# Design review: a nanobody against UPF0102 protein TBC1_11206

Target, UPF0102 protein TBC1_11206 from Bacteroidota: MAEHNDLGRAGEEIAAKHLRDHGYTIRDTNWRFGKDEIDIIAETDNCLVVVEVKTRTSNYFGEPEVFVNSAKQRFLVRATQAYIEKNNIEKEARFDIISVILNNTTKRVHHIEDAFYPVL

Starting nanobody, numbered sequentially along the chain: QVQLQESGGGLVQAGDSLRLSCTTSGSSLSLYIMGWFRQAPGEEREFGASINRSGYPLYADSVKGRFTISRDNAKNTVYLQMNSLKAEDTAVYYCAAQERRPGRPLGEDQYWGQGTQVTVSS

This is the structural model for those sequences.
């Protein structure tokens, strides 16, 4: 229970650092909308970038499996629209996934840009 | 405006494979995030798989390991290889295209095919 929360938080911190190191500006983290939250809201000159972070401890070689179910996709679209309206954003939204493998010997980040554009 | 046409659906037995195709016209496939969605009678349309412009796939849990999405931009075609089919995979399968353009509201520039029926019998 507590270890899962710690792993997820560590993964989100690693993802945020990755974004900052690659020229993104972080606007918000863990931005709540209803009963769920957007993990990271970042931006570039051209886009508002909404990021879902997936963290795994992966025991072997390869990329972690990445998925976002339909309910999460619908949530992200609704939450992003609310964020845009509240903050008067004029940039187009982009939806990214950052997959983090984190264990005692490995810290690997896989940034999937423009991963999906969910159906409302 | 892009137009999408699905093909390859049909009636098969559980355990069989099928390959769906989605051909684009009126625009280059390379501009789009592509996806396959499905809808069984009386149910909501469900995400199956998507593939971004760089070719990175994303799968729903229910099909991961059994379905493979791919794209061939030169042929303006997206494929869904469906292996180890189960009765619960019975649905109309829709190809979807999503264009990201600056200044456009969320939810615009989503395009859908007419669907192709996949029926898996025991």
């Amino acid at each position: 229970m507590a270890e899962h929360n710690d792993l997820g938080r560590a993964g989100e911190e690693i993802a945020a650092k990755h974004l900052r190191d690659h020229g993104y500006t972080i606007r918000d983290t863990n931005w709540r909308f209803g009963k769920d939250e957007i993990d990271i809201i970042a931006e570039t000159d051209n886009c508002l970038v909404v990021v879902e972070v997936k963290t795994r401890t992966s025991n072997y070689f390869g990329e972690p499996e990445v998925f976002v179910n339909s309910a999460k996709q619908r949530f992200l679209v609704r939450a992003t629209q609310a964020y845009i309206e509240k903050n008067n954003i004029e940039k187009e939204a982009r939806f990214d996934i950052i997959s983090v493998i984190l264990n005692n010997t490995t810290k690997r980040v896989h940034h999937i840009e423009d991963a999906f554009y969910p159906v409302l | 405006q892009v137009q999408l046409q699905e093909s390859g659906g049909g009636l098969v037995q559980a355990g069989d494979s099928l390959r769906l195709s989605c051909t684009t016209s009126g625009s280059s496939l390379s501009l789009y995030i592509m996806g396959w969605f499905r809808q069984a009678p009386g149910e909501e349309r469900e995400f199956g798989a998507s593939i971004n412009r760089s070719g990175y796939p994303l799968y729903a849990d229910s099909v991961k390991g059994r379905f493979t999405i791919s794209r061939d931009n030169a042929k303006n075609t997206v494929y869904l290889q469906m292996n180890s089919l189960k009765a619960e995979d019975t649905a109309v399968y829709y190809c979807a295209a999503q264009e990201r353009r600056p200044g456009r509201p969320l939810g615009e520039d989503q395009y859908w095919g007419q669907g192709t029926q996949v029926t898996v019998s025991s």

All structures and binding outcomes here were predicted from modeled target–binder complexes, and none was measured.

## The target's D114–L120 loop and A93 backbone

The first mutant combined I33M in CDR1 with Y59F in CDR2 and was predicted to bind better than the starting design, which had no reliable placement on the target. M33 lay against target D114, A115, F116 and Y117, and F59 against target E65. Flexible methionine may have molded to the loop, although neither mutation was tested alone. Both were kept.

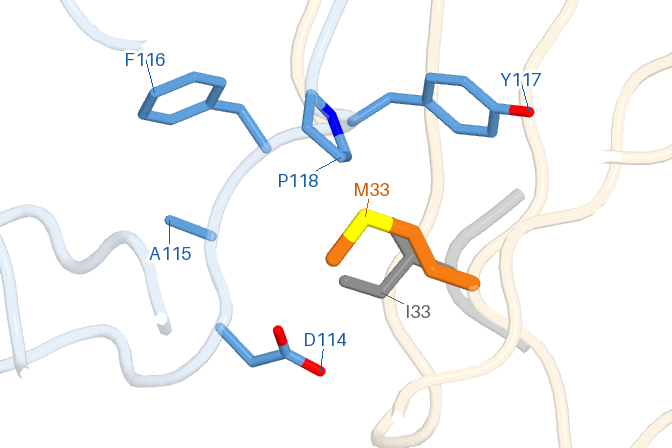
I33M, with the old side chain gray, the new one orange, and target D114–P118 blue. Throughout, dashed lines are the polar contacts of just the one model drawn; a bond that most other predictions lack is treated as absent in the text.

E108Y in CDR3 was predicted to be very helpful and was carried forward. The glutamate had made no lasting contact, whereas tyrosine hydrogen-bonded to the target's A93 backbone and packed against its Y117 and P118. Binder P105 also gained contacts with target I84, E90 and K91, while some packing elsewhere was lost. Tyrosine probably suited the site by offering both a flat ring and a hydroxyl.

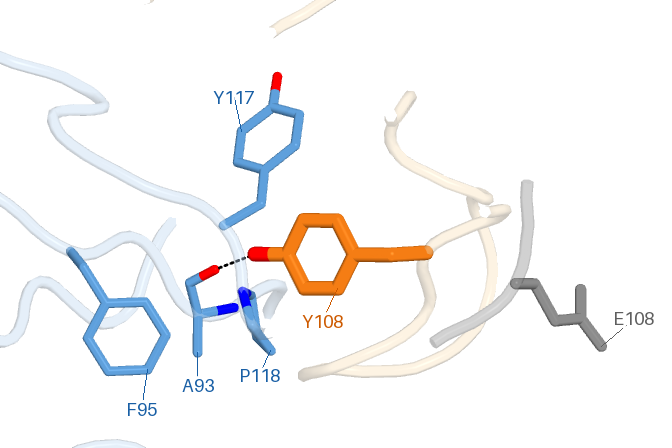
E108Y beside target A93, F95, Y117 and P118, with the old binder laid onto the new pose.

## CDR2 near target V66, with the neighboring loops

Pairing L58N with Y108H gave much worse predicted binding than the best design so far. L58 had rested on target V66, and Y108 had linked target A93 to Y117 and P118, but the mutant could not be placed reliably. Lost nonpolar surface or histidine's shorter reach could have been responsible.

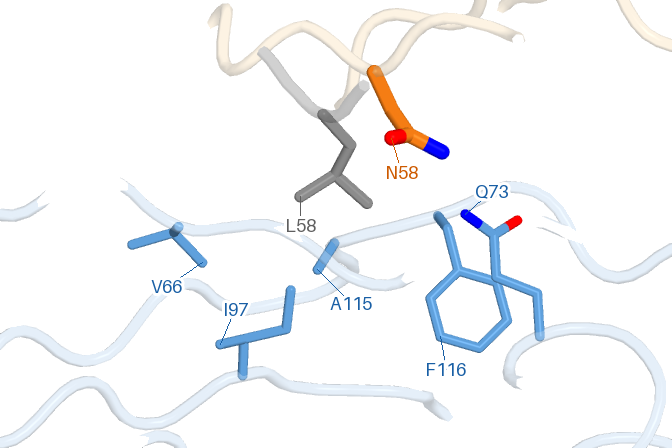
L58N near target V66, Q73, I97, A115 and F116.

Together, Y56F, E99R, D109H and Q110D were predicted to be helpful, and all four entered the best design so far. The pose shifted: Y56 had contacted target H110 and I112, while F56 met target V66, I97, I112 and A115, a nonpolar patch that plausibly favored a ring without a hydroxyl. Binder position 99 lost a faint contact with target Y117, H109 newly grazed target Y117 and V119, and position 110 let go of target V119 and L120. The gain could not be assigned to any one mutation.

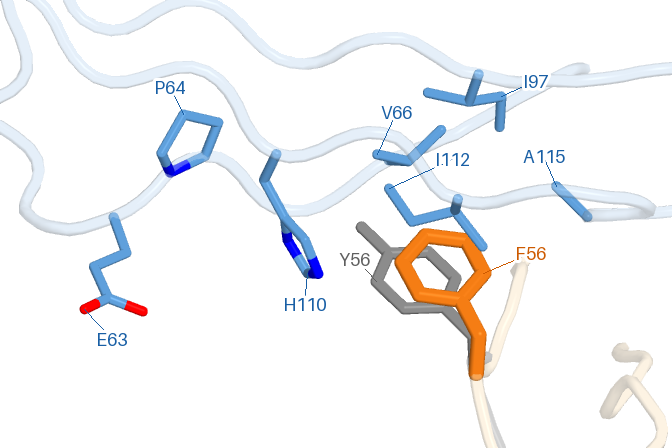
Y56F among target V66, I97, H110, I112 and A115.

The mutant carrying S50D and G107D was predicted to bind far worse and had no dependable pose. S50 had brushed target F116, and G107 had shared a backbone hydrogen bond with target L120. A charge beside an aromatic ring may have been costly, as may the loss of glycine's backbone freedom.

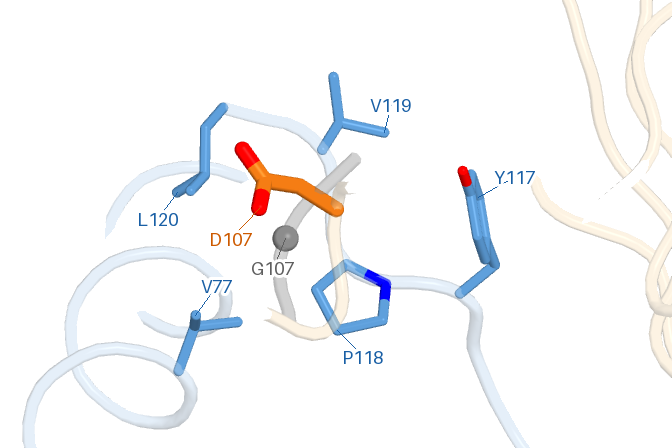
G107D near target V77 and Y117–L120.

## Around target D114 and Y117

M33N alone was predicted to be very harmful. Methionine had covered target D114, F116 and Y117, and with asparagine no convincing complex emerged. This partly aromatic surface seemed to need a longer, less polar side chain.

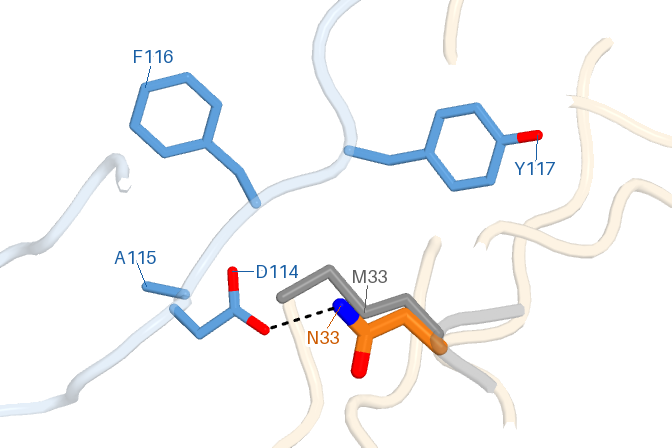
M33N beside target D114, A115, F116 and Y117.

With R100Y and Y108L, the nanobody was predicted to bind much worse and lost its defined placement. R100 had leaned on target R94 and formed a salt bridge with target D114, which tyrosine could not replace. Y108, by then resting on target L120, lost its ring at the same time, so either mutation could have contributed.

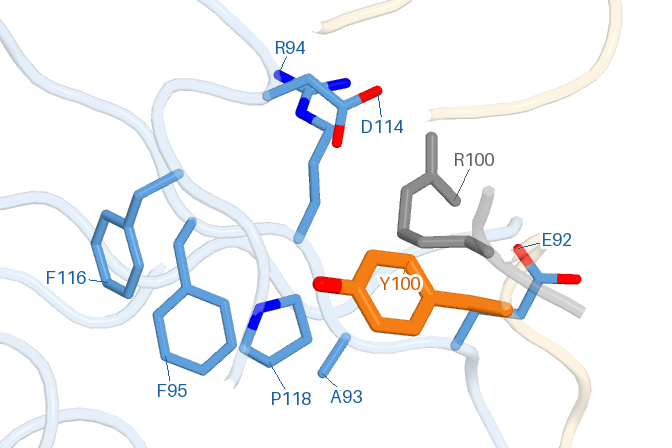
R100Y near target E92, R94, D114 and F116.

The combination of M33N, Q98R, R101L and P102R was predicted to be strongly harmful, leaving no trustworthy pose. Besides removing the methionine, it changed Q98, which had packed against target Y117, and two residues that skimmed target E92. Since M33N had a similar effect alone, this revealed little about the other three mutations.

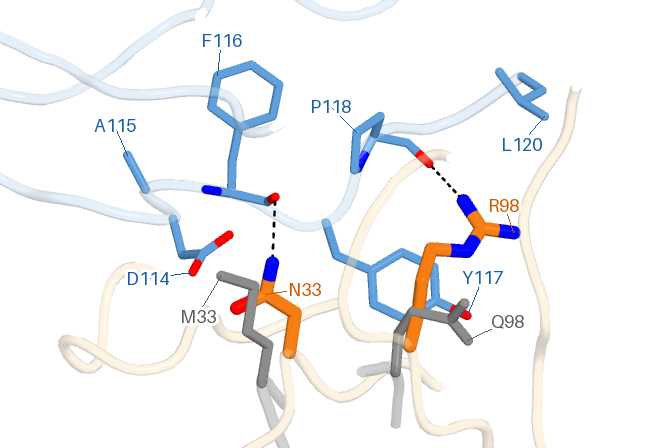
M33N and Q98R beside target D114–P118 and L120.

A mutant with S50K, L58I, P102D and G103Y was predicted to bind far worse, and its position on the target was uncertain. L58 had contacted target V66, F67, V68 and F116. S50 and P102 had made only glancing contacts, and G103 no consistent one. Crowding by lysine or repulsion between D102 and target E92 were possible causes, but neither was isolated.

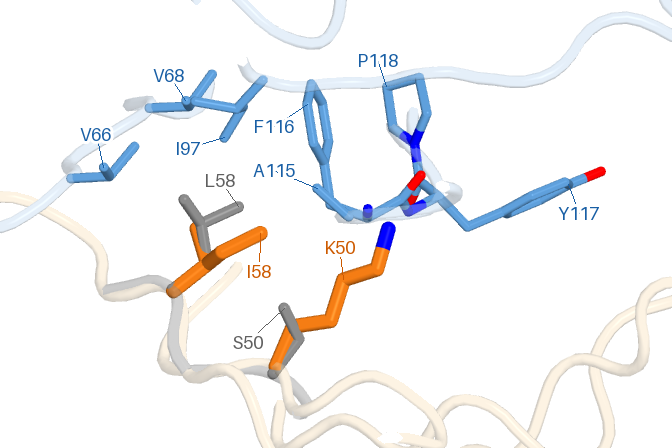
L58I and S50K near target V66, V68, F116 and Y117, with the mutant laid onto the earlier design's pose.

The single CDR2 mutation N52H was predicted to be very harmful. Asparagine had hydrogen-bonded to the target's D114 backbone and packed against its A115. Histidine bonded to the backbones of target E113 and D114, and binder R53 gained a salt bridge to D114, but binder positions 33, 52 and 56 lost packing. The larger ring may have loosened the fit, though this exchange of contacts did not clearly explain so large a penalty.

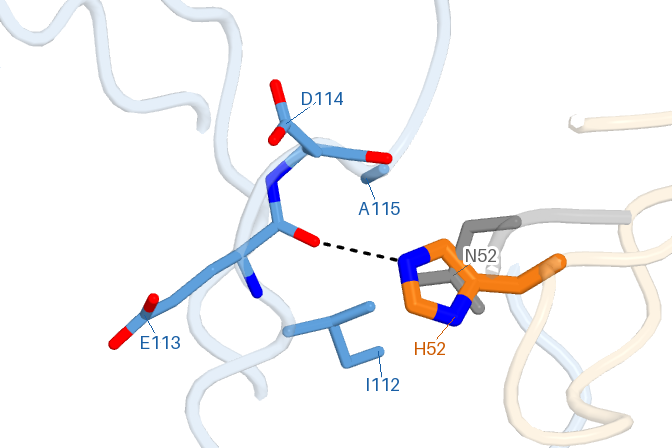
N52H beside target I112, E113, D114 and A115.

## The target's T80–I84 helix and the CDR2 contacts

Introducing L106T with G107Y made predicted binding much worse, with no reliable pose. L106 had nestled between the target's helix residues T80 and Q81 and its strand residues A93 and F95. Threonine may have filled that space poorly, or tyrosine may have disturbed the backbone bond between binder position 107 and target L120.

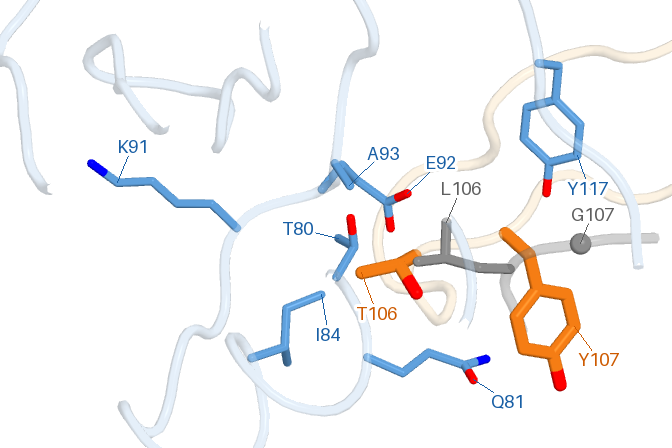
L106T and G107Y near target T80, Q81, I84, A93 and Y117, with the mutant laid onto the earlier design's pose.

F56G, L58D, P105L and L106Y were jointly predicted to be highly harmful. In a shifted pose, G56 kept none of the ring's contacts, and D58 made only light ones. L105 grazed target Q81 and lacked the earlier backbone bond to target Y117, while Y106 met target V77, Q81 and L120 but left the A93–F95 strand. Lost hydrophobic packing probably outweighed the contacts gained elsewhere.

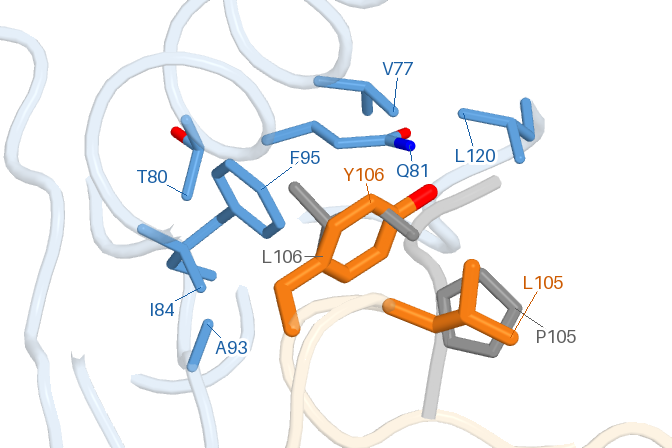
L106Y and P105L near target V77, T80, Q81 and L120, with the old binder laid onto the new pose.

The N52D mutant was predicted to bind far worse and could not be positioned with confidence. Aspartate has nearly the shape of asparagine, but is negatively charged and lacks its side-chain hydrogen-bond donor. Both differences plausibly counted against it beside target D114, whose backbone N52 had engaged.

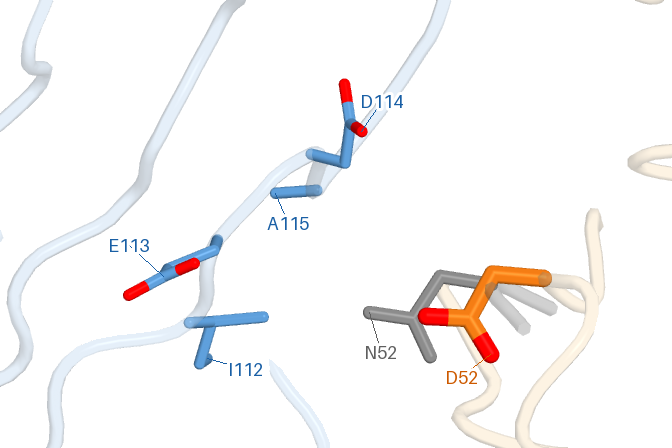
N52D beside target I112, E113, D114 and A115.

## The interface edges at target V66 and E90–A93

L58A with P102R was predicted to bind better and became the best design so far. The pose shifted, and position 58 exchanged its packing on target V66–V68 and F116 for a slight touch on A115. R102 skimmed target E90, K91 and E92, where proline had reached only E92. Binder F37 and S50 gained packing on target Y117, and N52 added a bond to the target's E113 backbone. Alanine may have let the nanobody reseat, or arginine may have suited the nearby glutamates, but their own weak contacts did not explain the gain.

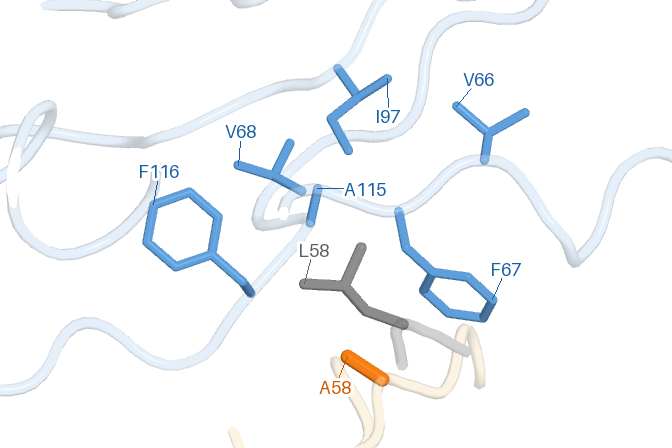
L58A near target V66, F67, V68, A115 and F116.

For A97G with Y108H, the prediction was much worse binding. In the best design so far, Y108 again bonded to the target's A93 backbone and packed against its P118 and L120. Histidine kept only L120 as the pose moved. G97 formed a backbone bond to target Y117, which alanine had merely brushed, but binder G103 and R104 lost contacts with target E90, I84 and N88. Both mutants containing H108 fared poorly, suggesting a need for tyrosine's reach, although neither isolated it.

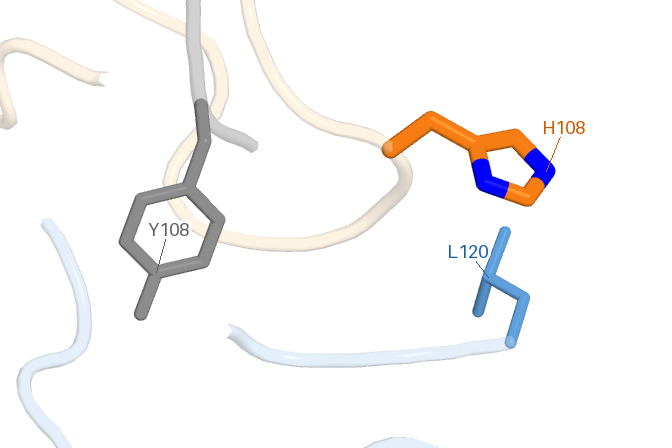
Y108H beside target L120, with the old binder laid onto the new pose.

M33V and G107V together were predicted to be very harmful and yielded no credible pose. M33 had lain against target D114 and Y117, while G107 only just reached target L120. Short, branched valine may have lacked reach at the first position or constrained the loop at the second.

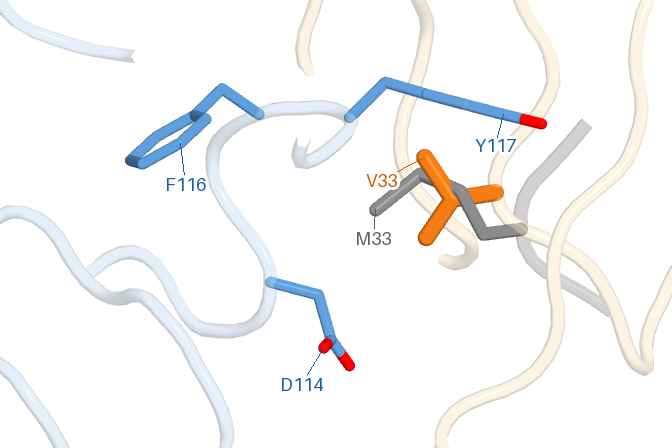
M33V near target D114, F116 and Y117.

On its own, R101S was predicted to be harmful. Arginine had lightly touched target K91 and E92, and serine retained only the latter. Binder L106 and D110 gained packing, but target E90 lost both its backbone bond to binder G103 and its salt bridge to binder R104. R101 may therefore have helped indirectly, by shaping CDR3.

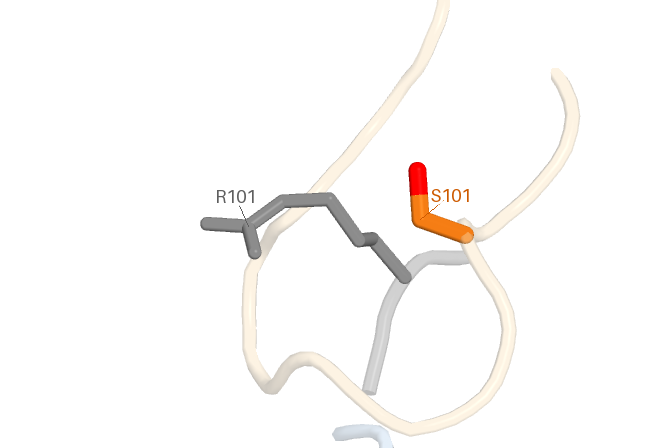
R101S, with no target residue close enough to be drawn.

## The interface as a whole

The best design overall carried I33M, Y56F, L58A, Y59F, E99R, P102R, E108Y, D109H and Q110D. It was predicted to bind far better than the start, with a confidently modeled interface.

Final sequence: QVQLQESGGGLVQAGDSLRLSCTTSGSSLSLYMMGWFRQAPGEEREFGASINRSGFPAFADSVKGRFTISRDNAKNTVYLQMNSLKAEDTAVYYCAAQRRRRGRPLGYHDYWGQGTQVTVSS

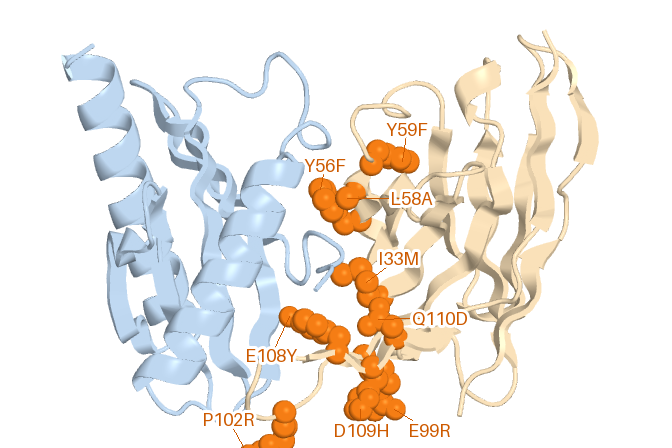
The final complex, with the target pale blue, the binder pale orange, and side chains that differ from the start as orange spheres.

The predictions favored surrounding target Y117 with binder M33, F37, F47, S50, A96 and Q98, with a hydrogen bond from D110. Position 33 appeared to need a long, flexible, nonpolar side chain, and position 52 a compact neutral amide facing the target's E113–D114 backbone. Binder F56 supplied a ring against target I112.

In CDR3, they favored tyrosine at 108, linking the target's A93 backbone to its P118 and L120, and the best design kept leucine at 106 against the target helix. Arginines complemented the acidic edge: binder R100 paired with target E92 and D114, and binder R104 with target E90, apparently supported by R101.

The predictions argued most directly against M33N, N52H, N52D and, less strongly, R101S. Charged residues at binder position 50 and replacements of L106, G107 or Y108 also fared poorly, though only in combinations that left their individual costs uncertain.